Tuning a minibinder against a cyanobacterial DUF433 protein

The target is a DUF433 domain-containing protein from Cyanophyceae.

Target sequence: MNAKLVNSLVQIIESLTPEEQSLLFERLHNNTIQVTPGVCGGQPRIRNTRIPVWTLVAFRQQGADDEELLRNYPTLNPADLSATWLYYEQHREECDRVIASLNEDRDD

Starting binder sequence: SAREEAEAIIDRISELLNELYSGKLSPADRRRVKRQIRQAAREFIYVAARAGLASEAMRRMARSGKLSPRNAQ

Predicted structure:
Amino acid sequence: MNAKLVNSLVQIIESLTPEEQSLLFERLHNNTIQVTPGVCGGQPRIRNTRIPVWTLVAFRQQGADDEELLRNYPTLNPADLSATWLYYEQHREECDRVIASLNEDRDD
Amino acid sequence: SAREEAEAIIDRISELLNELYSGKLSPADRRRVKRQIRQAAREFIYVAARAGLASEAMRRMARSGKLSPRNAQ
Repeated sequence: MNAKLVNSLVQIIESLTPEEQSLLFERLHNNTIQVTPGVCGGQPRIRNTRIPVWTLVAFRQQGADDEELLRNYPTLNPADLSATWLYYEQHREECDRVIASLNEDRDD
Repeated sequence: SAREEAEAIIDRISELLNELYSGKLSPADRRRVKRQIRQAAREFIYVAARAGLASEAMRRMARSGKLSPRNAQ
């Protein structure tokens, strides 16, 4: 346990302006969501897993909560889900289109 | 084991997405791959259900055969 390091980081973060805090959290969340050719068809996925963002969004839209998702995806942690929901809010229309497209039997 | 089955399904979905977004499929093949993705997502939920992990929300999704909210179908 490195509580002194954690406490120091909190002090640094609390000294940032709201704009700087937003940038920091955006950068941390962007490191969690990866787009890689040849993995998940290039869809956004969680870190180095093969779990796409749209899958987690689809389950949440059906009413699954974070605890249920963590039980079913043991490679994920709570921060991964937080980053996923932030990503979805920033890319809502894209994610919704992917889910809708996968449900259609017609071509786009 | 249930964990091994779930991991295999996750890998299979990744492969199917690679096929779907390859740009090389006919319209009929794209429809087939989409159906395979939906079926794989359903199988994931059935594996979770056998392990006692599936929520009511997940079981609802499996019954619908859709990846979107029930009322959006």

Every complex described here is a computed model, and every binding outcome is a prediction drawn from those models, not a measurement.

1. Here's the takeaway for N18S: predicted binding deteriorates. In the starting design, N18 on the binder's first helix rests against target G38 and hydrogen bonds to the backbone of target G38 and G41. With serine there, the binder cannot be placed reliably on the target. Serine is also polar, but it may be too short to reach the same backbone atoms. The starting design remains the current lead.

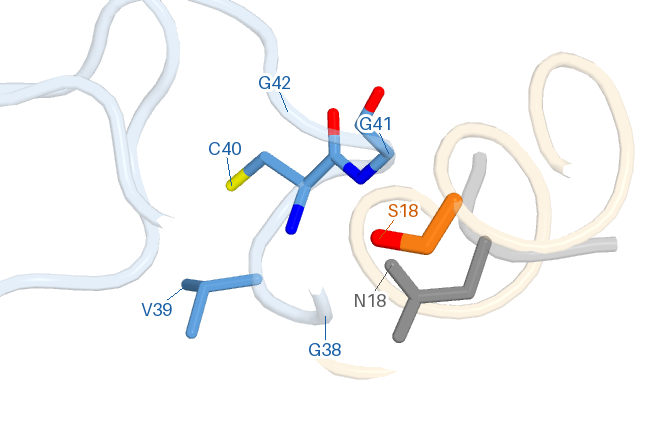
N18S is overlaid on the earlier pose beside target G38 to G42, with the old side chain gray, the new one orange and target residues blue. These views use one predicted model apiece and draw its polar contacts as dashes; the text follows the consensus of the predictions, so the two can differ.

2. So here's the deal with the A6S variant: it is predicted to bind the target far better. Binder position 6, in the first helix, makes no lasting target contact as either alanine or serine. Elsewhere, binder A57 loses its contact with target Q62. The contacts do not explain this large gain. A6S is carried forward in the current lead.

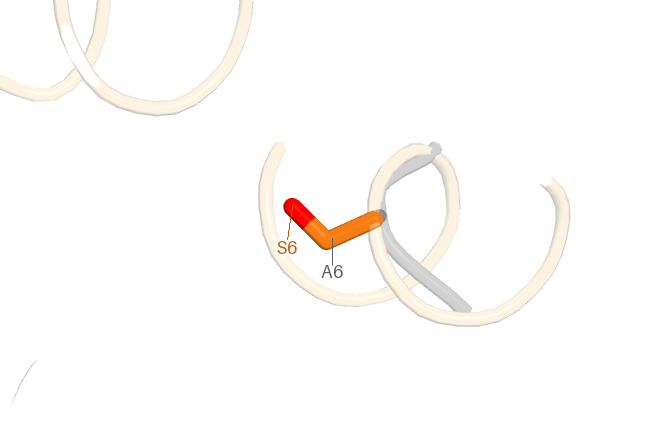
A6S is shown in close-up, with no target residue near enough to be drawn.

3. What the N18W variant does to predicted binding, relative to the current lead, is reduce it sharply. The binder gives up the amide that hydrogen bonds to the backbone of target G38 and G41, and no dependable binding arrangement emerges. Glycines leave a loop's backbone accessible to a compact polar partner, and tryptophan's large, rigid ring probably cannot reproduce that fit. N18 stays.

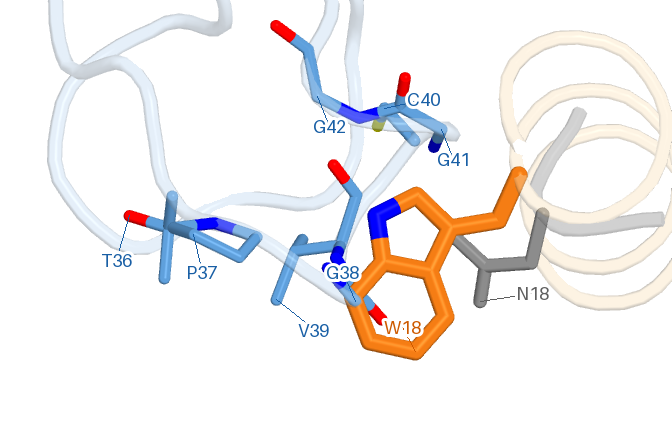
N18W is overlaid on the earlier pose beside target T36 to G42.

4. Introducing L67F+P69F into the binder greatly lowers its predicted affinity. Both positions lie in the binder's terminal loop, where L67 sits against target W54 and L102 and P69 grazes target Q61. Binder F67 keeps the W54 contact and a backbone hydrogen bond to target N103, but trades target L102 for A58. Binder F69 finds no steady partner, and binder I37 loses touch with target W54. The extra bulk may disturb packing around that tryptophan, although neither substitution can be blamed alone. Both are dropped.

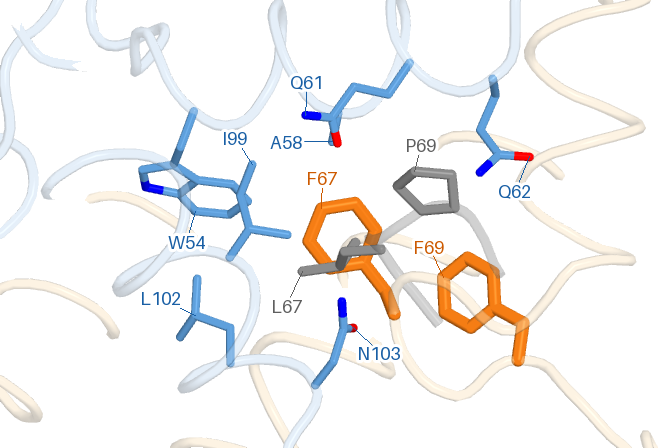
L67F+P69F is shown with target W54, A58, Q61, Q62, I99, L102 and N103.

5. The binder with N18Y is expected to bind much less avidly than the current lead. Where asparagine bonds to the backbone of target G38 and G41, tyrosine leaves the complex without a well-defined geometry, despite offering a hydroxyl. A smaller residue and both aromatics have now fared worse here, suggesting that this target loop needs asparagine's particular reach and hydrogen bonding pattern. The lead is unchanged.

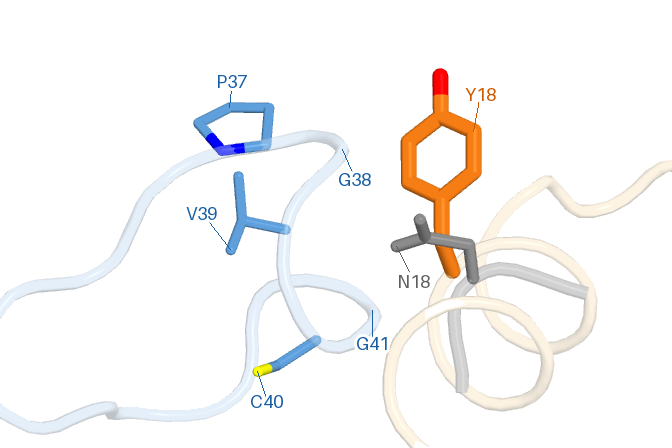
N18Y is overlaid on the earlier pose beside target P37 to G41.

6. Predicted affinity for the target after R31E: greatly reduced. In the current lead, R31 on the binder's second helix lies against target D105 and forms a salt bridge with target D107. With glutamate, the binder's placement becomes uncertain. This end of the target is rich in acidic residues, so repulsion between like charges is a plausible cause. R31 is retained.

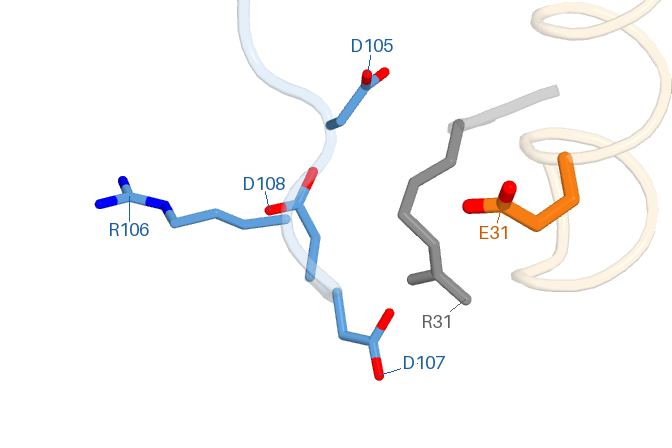
R31E is overlaid on the earlier pose beside target D105, R106, D107 and D108.

7. Here's the takeaway for F44L+S68A: modeled binding deteriorates badly. F44 on the binder's second helix nestles among target F59, N72 and Y73, while binder S68 in the terminal loop hydrogen bonds through its backbone to target Q62. The variant yields no trustworthy complex. Leucine removes a ring from an aromatic neighborhood and alanine could alter the loop's shape, but this variant cannot separate the effects. Neither is kept.

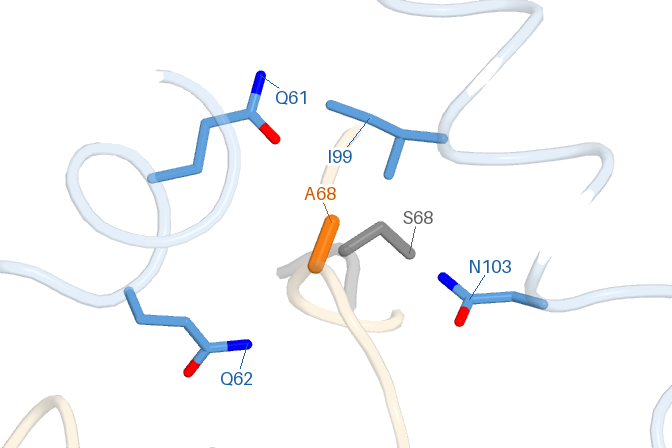
The S68A substitution is shown with target Q61, Q62, I99 and N103.

8. So here's the deal with the I13Q+K66R variant: it is computed to bind the target better. On the binder's first helix, I13 only brushes target W54, whereas Q13 settles against it. In the binder's terminal loop, R66 contacts target N103 just as K66 does. Meanwhile, binder K34 loses contact with target L102. Glutamine's longer reach may help beside the tryptophan, but the gain belongs to the pair. Both substitutions join A6S in the current lead.

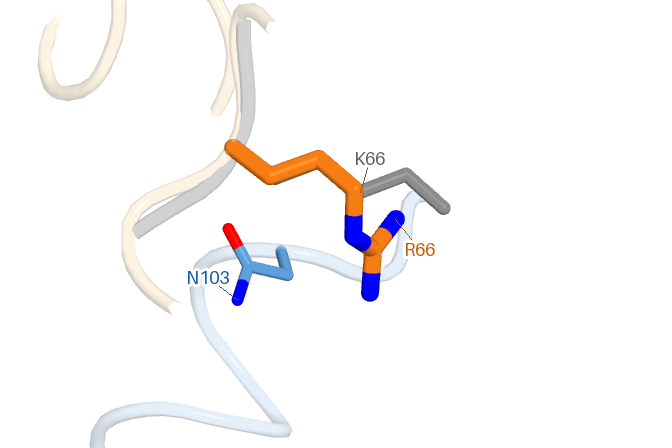
The K66R substitution is shown with target N103.

9. What Q13L does to modeled binding, relative to the current lead, is weaken it greatly. Binder Q13 lies against target W54, but with leucine the model finds no reliable way to seat the binder. A hydrophobic residue is therefore not automatically a better neighbor for tryptophan. Leucine's branched, nonpolar end may fit this spot less well than glutamine's flexible chain and flat amide. Q13 stays.

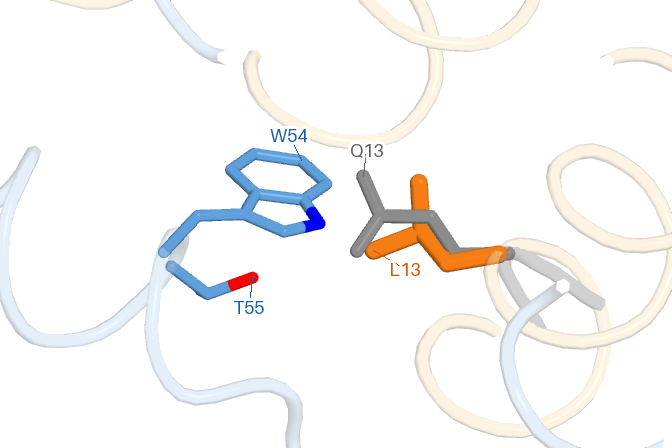
Q13L is shown with target W54 and T55.

10. Introducing P27K into the binder keeps its predicted affinity about the same. P27, at the start of the binder's second helix, touches target D108. Lysine makes no lasting contact, even with acidic residues nearby. Elsewhere, binder R66 gains a hydrogen bond to the backbone of target N103, and the backbone of binder S68 gains one to target Q62. These changes may offset each other or simply matter little. The lead keeps P27.

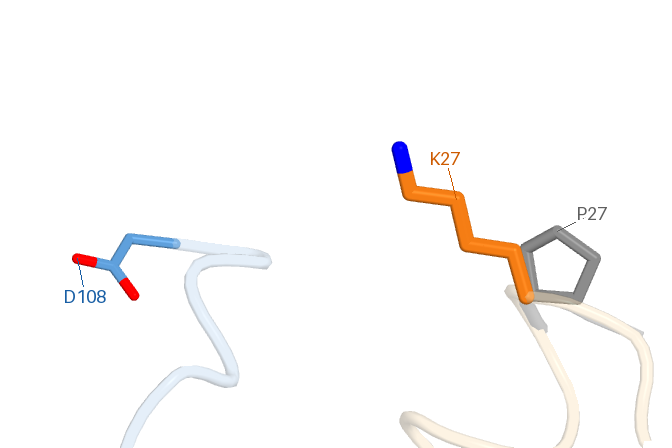
P27K is shown with target D108.

11. The binder with L17K is predicted to bind far less avidly than the current lead. L17, on the binder's first helix, fits against target C40 and W54, and replacing it leaves no convincing bound arrangement. Those neighbors form a largely nonpolar patch, where lysine would probably have to shed water without finding an opposite charge in return. L17 is retained.

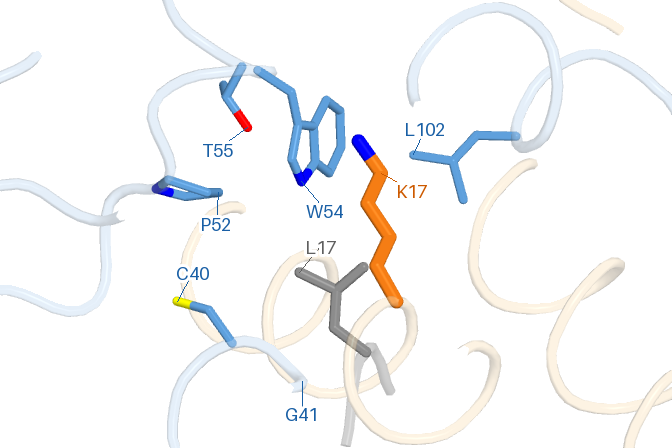
L17K is overlaid on the earlier pose beside target C40, G41, P52, W54, T55 and L102.

12. Computed affinity for the target after S14V: sharply reduced. S14 on the binder's first helix hydrogen bonds to the backbone of target C40 and sits against both that residue and target R50. The valine variant has no dependable placement. Valine lacks the hydroxyl and adds a branch, so it likely sacrifices the bond while crowding the target loop. S14 stays.

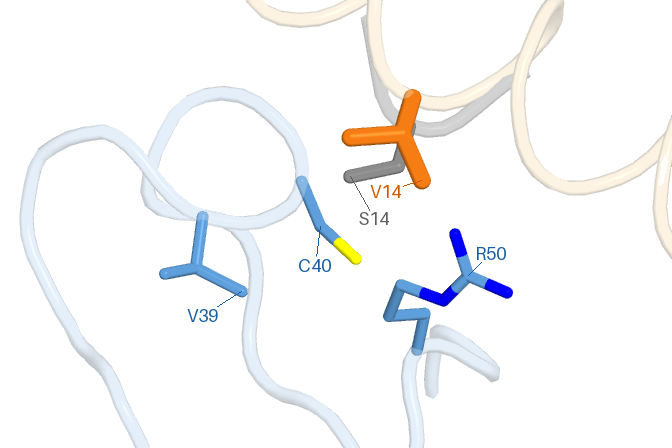
S14V is shown with target V39, C40 and R50.

13. Here's the takeaway for R31K: predicted binding holds steady. In the current lead, binder R31 contacts target D105 and forms its salt bridge with target D108. Lysine keeps the D105 contact but not the bridge. Binder K34 also regains target L102, and the backbone of binder S68 bonds to target Q62. Taken with R31E, this suggests that a compatible charge matters more here than a specific salt bridge. The lead keeps R31.

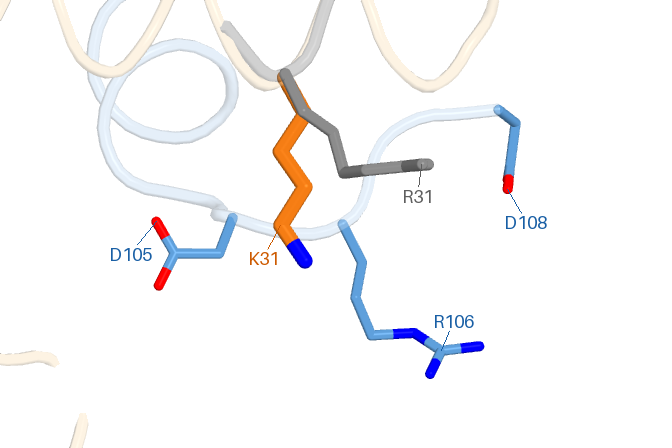
R31K is shown with target D105, R106 and D108.

14. So here's the deal with the Q13M+R66A variant: it is expected to bind the target worse. Binder M13 preserves glutamine's contact with target W54. Binder A66 only skims target Q62 and N103, whereas arginine rests against N103. Binder K34 recovers its contact with target L102, without rescuing the variant. Shortening binder residue 66 may cost useful surface, but methionine could contribute to the decline too. Neither substitution is carried forward.

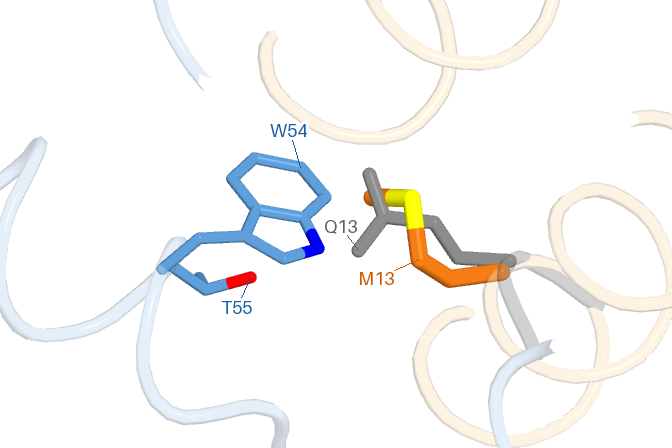
The Q13M substitution is shown with target W54 and T55.

15. What the P69R variant does to predicted binding, relative to the current lead, is essentially nothing. P69 in the binder's terminal loop now lies against target Q61 and Q62, and arginine makes only glancing contact with them. Loosening this contact has no evident cost, which suggests that it contributes little. The lead keeps P69.

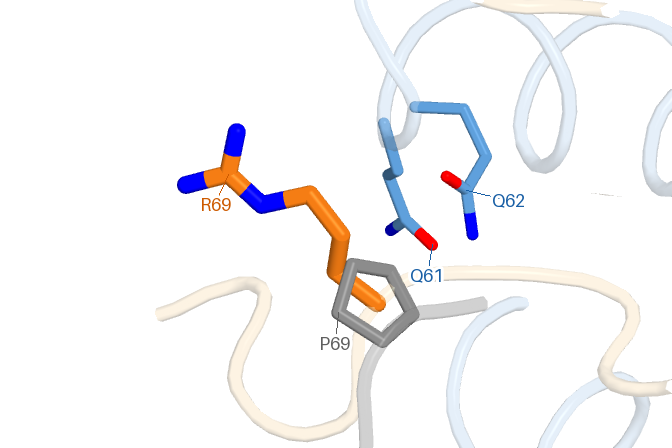
P69R is shown with target Q61 and Q62.

16. Introducing A41M into the binder raises its predicted affinity. A41, on the binder's second helix, has no steady target contact, but methionine reaches target W54, T55 and F59. In addition, binder K34 picks up target L102, and binder M61 picks up target A58. A long, flexible, nonpolar side chain can mold itself to aromatic rings, and here it probably fills space that alanine leaves empty. A41M becomes part of the current lead.

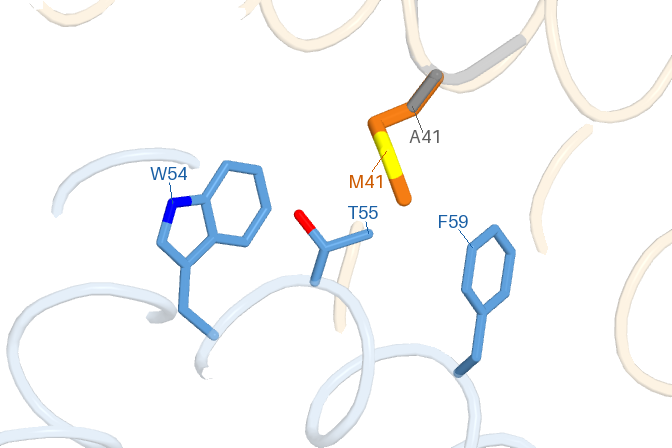
A41M is shown with target W54, T55 and F59.

17. The binder with F44A is predicted to bind less avidly than the current lead. On the binder's second helix, phenylalanine contacts target F59, N72 and Y73, while alanine holds on to none of them. A new backbone hydrogen bond from binder R66 to target Q62 does not make up the difference. Because position 44 changes alone this time, the result supports the inference that its ring supplies useful packing. F44 stays.

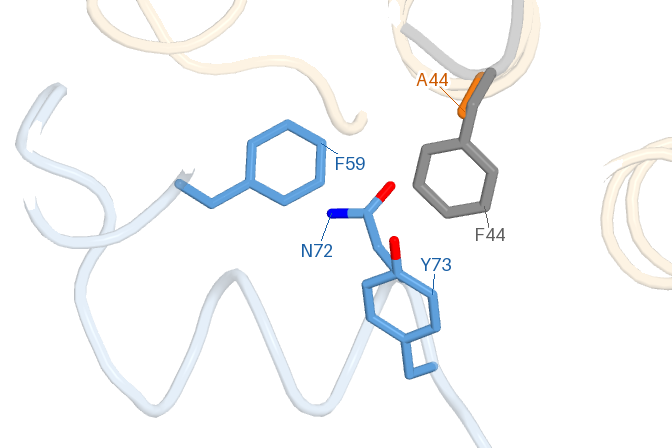
F44A is shown with target F59, N72 and Y73.

The best design overall is variant 16, which carries A6S+I13Q+A41M+K66R. It is predicted to bind far better than the starting design, and its interface is modeled with confidence.

Final binder sequence: SAREESEAIIDRQSELLNELYSGKLSPADRRRVKRQIRQAMREFIYVAARAGLASEAMRRMARSGRLSPRNAQ

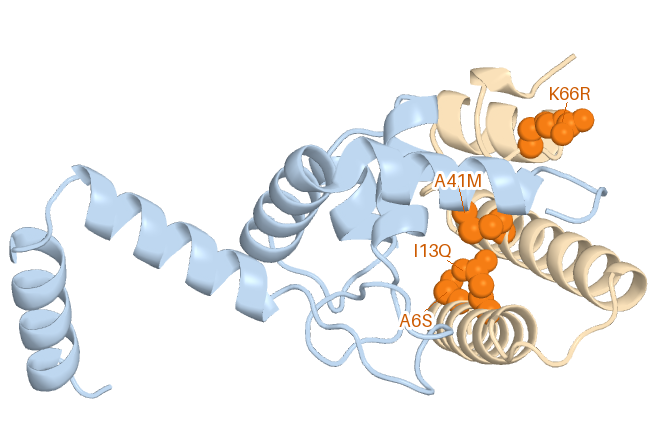
The whole final complex is shown with the target pale blue, the binder pale orange and the side chains that differ from the start as orange spheres.

Along the target loop from G38 to G41, the predictions favor compact polar side chains that bond to exposed backbone. Binder S14 and N18 fill this role. Valine at 14 is disfavored, as are serine, tryptophan and tyrosine at 18.

Across the target's aromatic surface of W54, F59 and Y73, the predictions favor well-fitted nonpolar side chains: leucine at binder position 17, methionine at 41 and phenylalanine at 44. Binder I10, I37, I45, M58, M61 and L67 complete this face in the model. Avoid lysine at 17, alanine at 44 and paired phenylalanines at 67 and 69. Beside target W54, binder position 13 does well with glutamine, introduced together with R66, and poorly with leucine.

Opposite the target's acidic tail, the predictions favor positive charge. Binder R30, K34 and R38 form salt bridges there in the final model, and binder position 31 accepts arginine or lysine but not glutamate. Adding positive charge at binder position 27 or 69 brings no benefit. Finally, the predictions strongly favor serine over alanine at binder position 6, a reminder that a residue can matter without making any steady contact with the target.